A phenylalanine sits on a helix of our target, a bacterial transcriptional regulator, its greasy ring surrounded by mostly acidic neighbors. We are fitting a 69-residue helical minibinder to this surface. Every structure and outcome here is computed, and none has been checked by experiment.

The target: MNQNILFSDLQSWDNAKQAVNFPAQQGGALITCWVSLKWLQQHTSQPLVTEDDILAAFSANRFDLEELAEEQIEDEDFDNEGCIFIG

The starting binder: SLEQRINRLVNFLMKDPNVASMSDEDLRAKIRELLKKPIDQGKITEEEFNEIADRTIAGIKEYLKELAQ

In silico complex, binder last:
């Protein structure tokens, strides 16, 4: 599917999922994207202890994560909940 | 897609408060940095990079012009 994919500025940590939510839209439809703490820790040299640490690591990697999420959306690689998961 | 990548680059760079003060060479260097992974993987040729960079810079300048009216 080759429609415009747009990412909002929103980012939120979900403690139960151990992942950061960063929503996207494709053709006006909301797409929920997640990146795991594990992924963020693998791409950060310092331990991620606080929520602020985690969101800072997300922000530092946001462009790469949006590229990965876009690729998964184009590949229609959605999980059982209809979400994109990077982890 | 090429169009989506250009649009994401424009939107991403426009969030930088210093974007209006960046020269074309500064913008091109930043775009190369942002695309480092696909360039290193051989997914973007130098010719493709030049097209992406030129169109992204043009898009940024148009957006800045609209904001300045």
């Amino acid at each position: 599917m080759n429609q415009n994919i747009l990412f909002s500025d929103l980012q939120s940590w979900d403690n139960a999922k151990q992942a950061v939510n960063f929503p996207a839209q494709q053709g006006g439809a909301l797409i929920t994207c997640w990146v795991s703490l594990k992924w963020l820790q693998q791409h950060t040299s310092q331990p991620l202890v606080t929520e602020d640490d985690i969101l800072a690591a997300f922000s530092a990697n946001r462009f790469d994560l949006e590229e990965l999420a876009e690729e998964q959306i184009e590949d229609e690689d959605f999980d059982n909940e209809g979400c994109i998961f990077i982890g | 897609s090429l169009e989506q990548r250009i649009n994401r680059l424009v939107n991403f760079l426009m969030k930088d408060p210093n974007v209006a003060s960046m020269s074309d060479e500064d913008l091109r260097a930043k775009i190369r940095e942002l695309l480092k992974k696909p360039i290193d993987q051989g997914k973007i040729t130098e010719e493709e990079f030049n097209e992406i960079a030129d169109r992204t810079i043009a898009g940024i300048k148009e957006y800045l012009k609209e904001l300045a009216q």

Each variant mutates the baseline, the best binder so far, and is judged against it. The starting binder has no reliable docked position, so its contacts are unknown.

Q: Is R8E+F12H+L34M, spanning the binder's first two helices, a gain or a loss for binding?

A: Seemingly a loss, by prediction. The binder's placement stays uncertain, and we cannot single out one mutation.

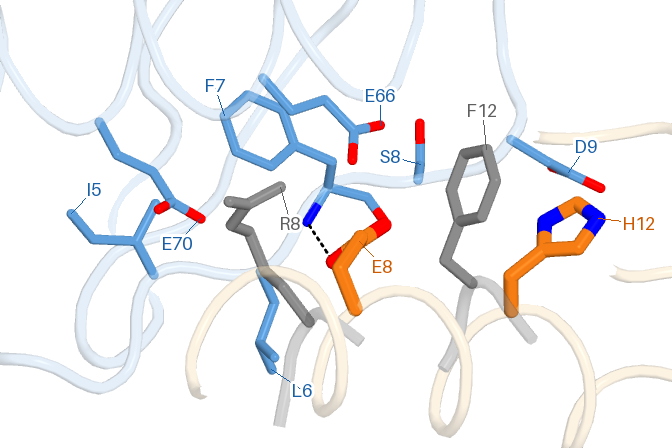
R8E and F12H near target Phe7, Asp9 and Glu66, with old side chains gray, new ones orange and target residues blue. The close-ups each come from a single predicted structure, whose polar contacts are dashed; some don't hold up in repeat predictions, and the text doesn't count them.

Q: Does Q4P, early in helix 1, leave binding intact?

A: Yes, predicted binding is essentially untouched, and the docking remains unresolved.

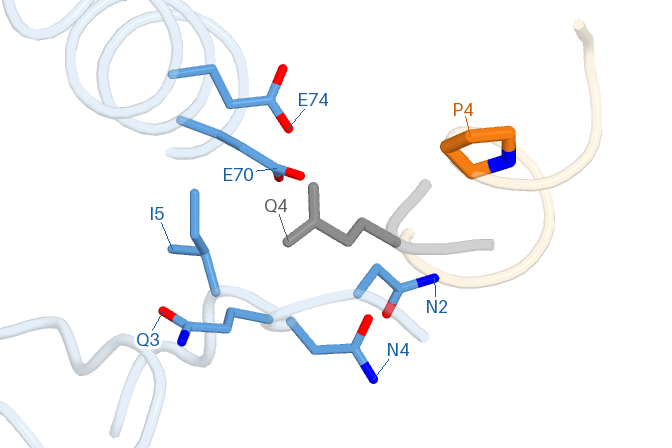
Q4P near target Asn4, Glu70 and Glu74.

Q: What's the verdict on L9P, deeper into that helix?

A: Unfavorable: weaker predicted binding. Proline lacks a backbone amide hydrogen and probably disrupts a helix more here than in its first turn.

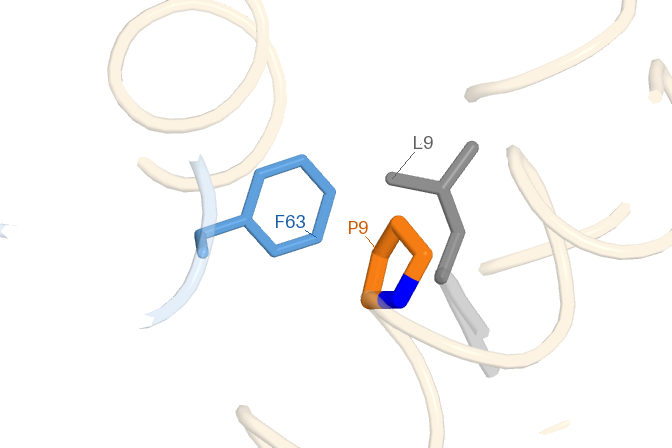
L9P beside target Phe63.

Q: Does R8G, next door, push affinity up or down?

A: Down, as modelled. No contacts are available to explain it, though flexible glycine may loosen the helix.

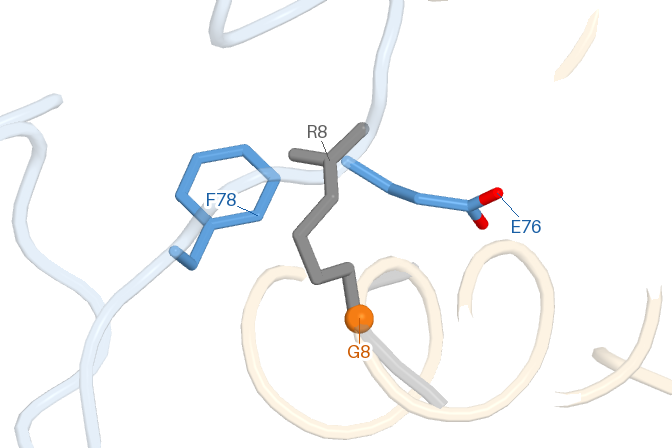
R8G, with the old binder overlaid on the new pose, near target Glu76 and Phe78.

Q: How does binding shift, if at all, with K37R in helix 2?

A: It shifts upward in the prediction, and this becomes the baseline. The binder now docks convincingly, with Arg37 resting against target Asp64 and Leu68 and forming salt bridges to Asp64 and Glu71. Arginine's broad charged head may hold carboxylates better than lysine's single amine.

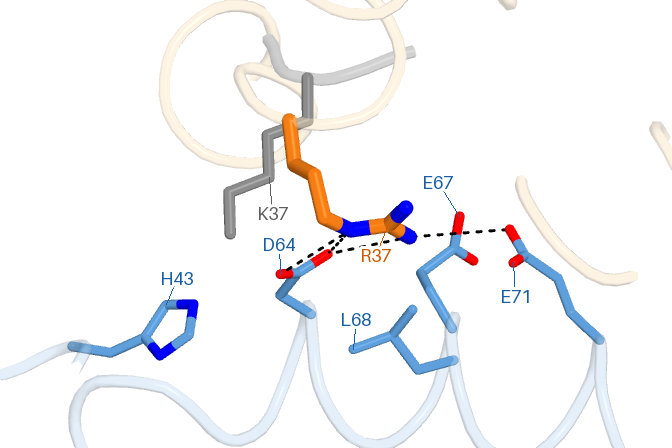
K37R among target Asp64, Leu68 and Glu71.

Q: Would you call R37N, replacing that salt-bridging arginine, a gain or a loss?

A: A predicted loss. Asn37 still touches and hydrogen-bonds to target Asp64, but both salt bridges go, suggesting that charge and reach matter.

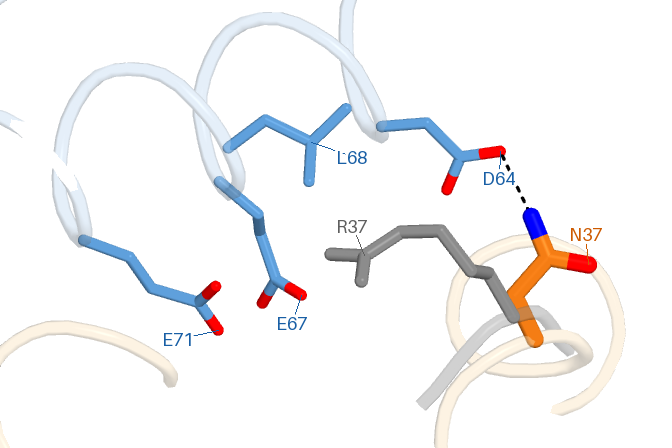
R37N near target Asp64 and Glu71.

Q: Binder Arg8 lies against target Phe63, hydrogen-bonds to its backbone and pairs with Glu66 and Glu67. Does R8H leave binding intact?

A: Yes, and predicted binding improves greatly, so we keep it. His8 nestles against target Phe63, Glu66, Glu67 and Glu70, hydrogen-bonding to Glu66 and Glu67. Binder Gln4 and Lys15 gain hydrogen bonds to target Glu70 and the Phe7 backbone, respectively, although salt bridges to target Glu71 disappear. The compact polar ring may seat helix 1 better.

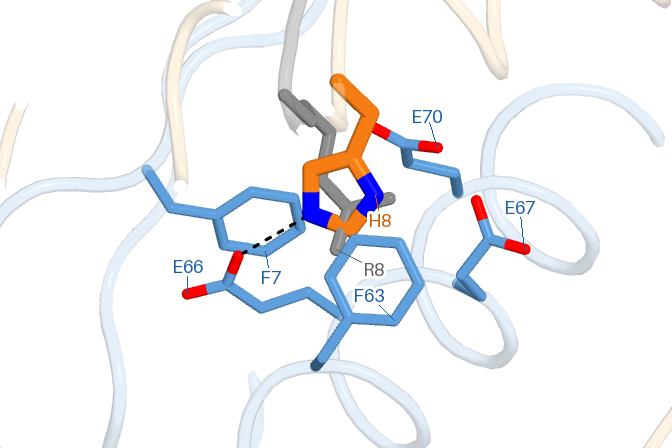
R8H among target Phe63, Glu66, Glu67 and Glu70.

Q: The binder's terminal Ser1 grazes target Glu74, while its Leu9 and Leu35 press on target Phe63. What's your verdict on S1A+L9D+L35V?

A: Unfavorable: far weaker predicted binding, with no dependable docking. A charge beside the ring and a shorter hydrophobic side chain could both hurt, but their effects are not separated.

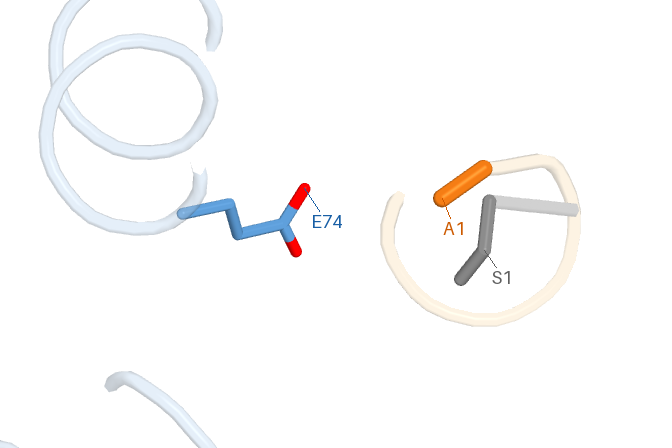
S1A, overlaid on the earlier pose, near target Glu74.

Q: From helix 1, Lys15 reaches a target loop, bonding to the Phe7 backbone and pairing with Asp9. Does K15H send affinity up or down?

A: Sharply down, by computation, and the placement becomes uncertain. Histidine is probably too short and too weakly charged to substitute.

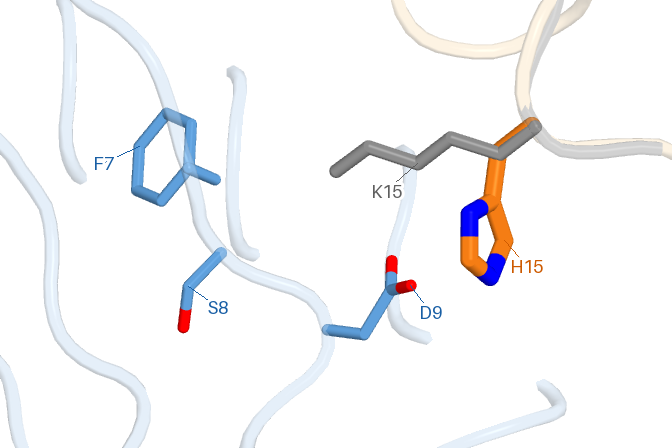
K15H, overlaid on the earlier pose, near target Phe7, Ser8 and Asp9.

Q: Binder Phe12, also in helix 1, leans on target Phe63. Can you tell me how binding shifts with F12L?

A: Steeply downward in the prediction, leaving no settled pose. Leucine is hydrophobic too, so the broad aromatic face seems to be what counts.

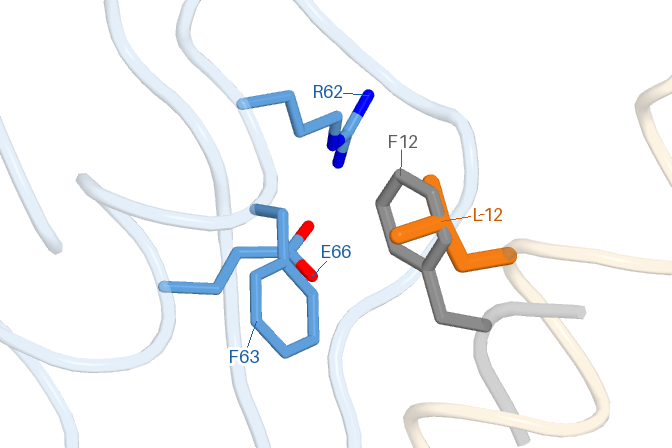
F12L near target Arg62, Phe63 and Glu66.

Q: Arg5 in helix 1 forms a salt bridge with target Glu67. Is R5M a gain or a loss?

A: Seemingly a large loss, as modelled. Reliable docking vanishes, plausibly because neutral methionine cannot pair with that glutamate.

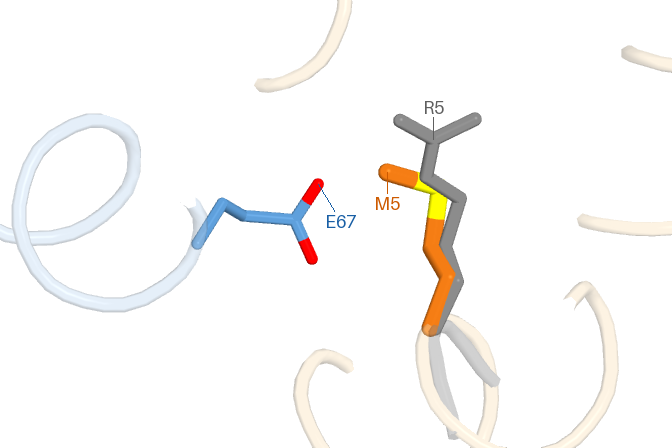
R5M, overlaid on the earlier pose, near target Glu67.

Q: Binder Arg5 and Lys15 hold target Glu67 and the loop, while Glu25 in helix 2 has no regular partner. Does binding survive R5M+K15R+E25D intact?

A: No, predicted binding is badly impaired and the pose is unresolved. R5M alone could account for this, so we learn little about its companions.

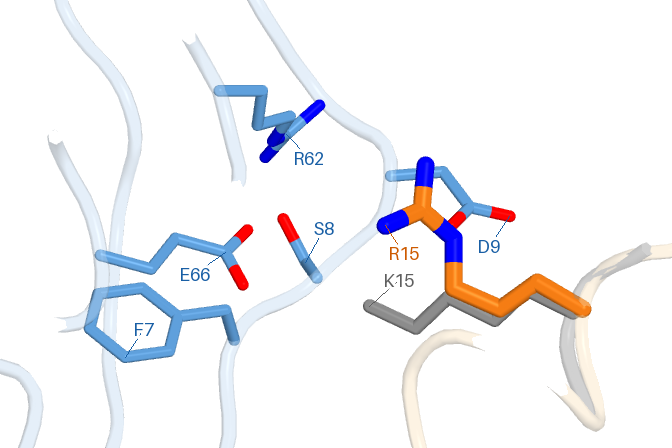
K15R, overlaid on the earlier pose, near target Phe7, Asp9 and Glu66.

Q: Pro38 in helix 2 makes no lasting contact with the target. What's the verdict on P38K?

A: Indifferent: no real predicted change, so the baseline stays. Lys38 pairs with target Asp64 and Glu67, and hydrogen bonds appear elsewhere, but binder Gln4 and His8 lose theirs to target Glu70 and Glu67. The changes may cancel.

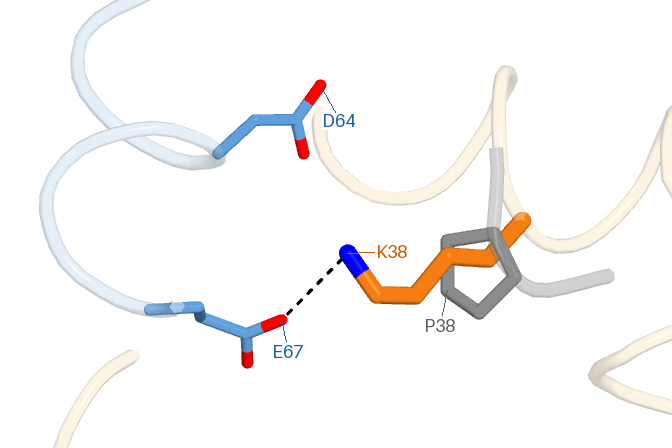
P38K beside target Asp64 and Glu67.

Q: Binder His8 and Phe12 both meet target Phe63, and Lys15 holds the loop. Which way does H8R+F12W+K15I push affinity?

A: Far down, by prediction. Arg8 forms salt bridges with target Glu66, Glu67 and Glu70, and Trp12 touches target Arg62 and Phe63, but Ile15 lets go of the loop. Undoing R8H and losing that tether probably both contribute, and tryptophan's own effect is unknown.

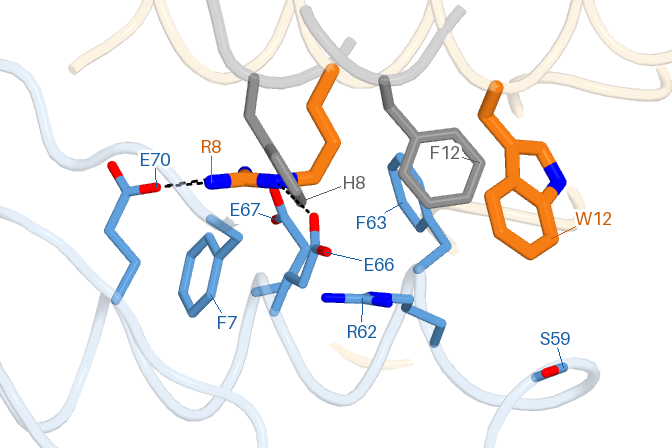
H8R and F12W near target Arg62, Phe63, Glu66, Glu67 and Glu70.

Q: How does binding shift with E25D alone, at a helix 2 position clear of the target?

A: It doesn't shift appreciably in the model. Asp25 keeps the charge and likewise finds no partner.

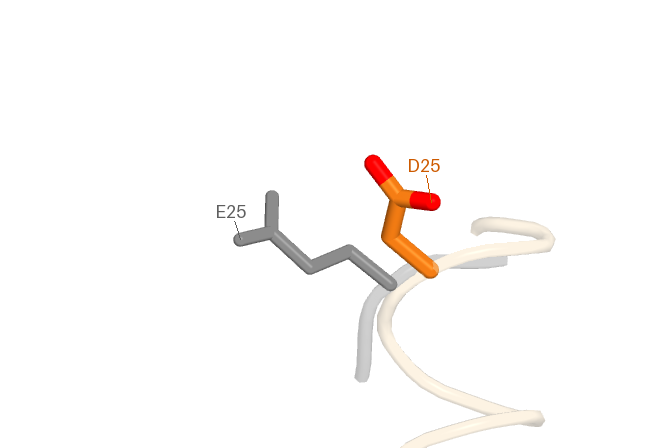
E25D, with no target residue close enough to draw.

Q: Binder Arg5 pairs with target Glu67, while binder Pro38 and Tyr63, the latter in helix 3, lack consistent contacts. Is R5M+P38K+Y63W a gain or a loss?

A: A predicted gain, and all three are carried forward. Met5 only brushes target Glu67, but Lys38 lies against it and forms a salt bridge, and binder Arg37 gains a hydrogen bond to target Asn61. Lys38 may take over Arg5's job, which would explain why R5M hurts alone and P38K alone adds nothing. Binder Trp63 stays off the interface, and the contacts do not fully explain the net gain.

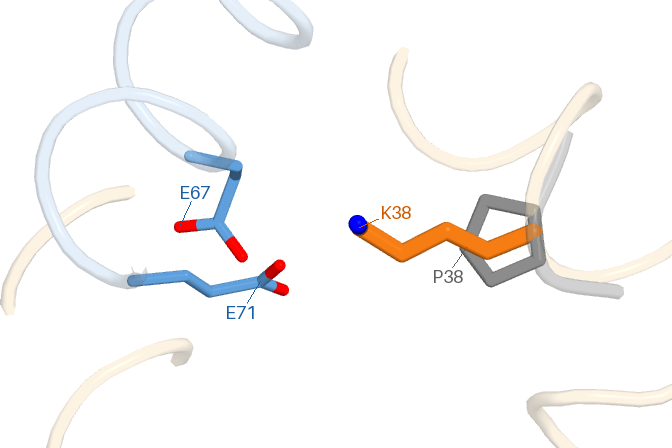
P38K near target Glu67 and Glu71.

Q: Glu48 in helix 3 has no stable target contact. Does E48D leave binding intact?

A: Yes, essentially untouched as computed. Asp48 has no partner either, and the baseline stands.

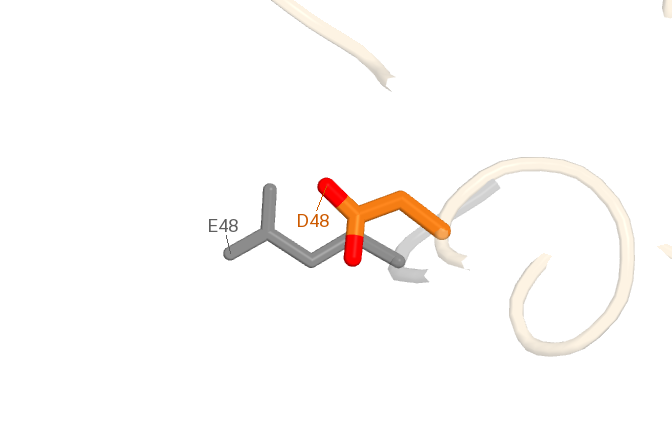
E48D, with no target residue near enough to show.

The best design is R5M+R8H+K37R+P38K+Y63W, with a confidently modelled interface and far better predicted binding than the start: SLEQMINHLVNFLMKDPNVASMSDEDLRAKIRELLKRKIDQGKITEEEFNEIADRTIAGIKEWLKELAQ

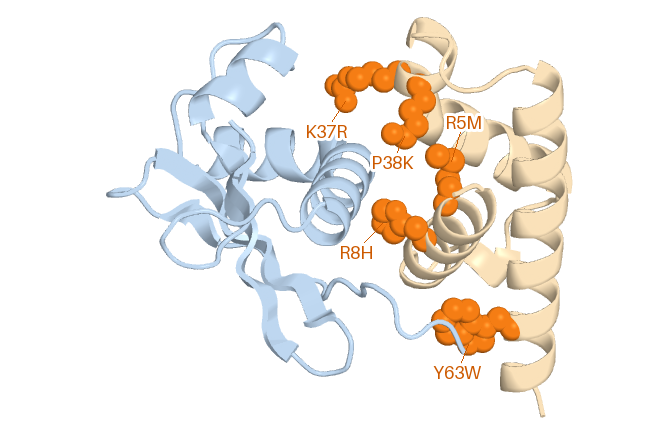
The final complex, target pale blue and binder pale orange, with mutated side chains as orange spheres.

What, then, does this target want? The predictions favor a hydrophobic cradle around its Phe63, built from binder Leu9, Phe12, Leu34 and Leu35, with an aromatic ring at position 12. Beside that cradle they prefer compact, hydrogen-bonding histidine at binder position 8, even though arginine offers salt bridges.

Around the rim they favor long, positive binder side chains: Lys15 for the target's Phe7 backbone, Arg37 for its Asp64 and Asn61, and a partner for its Glu67 from either position 5 or 38. They argue against proline or glycine in the middle of helix 1, shortening residues 15 or 37, leaving target Glu67 without a countercharge, and probably putting an acid in the cradle. Conservative swaps away from the interface are expected to change little.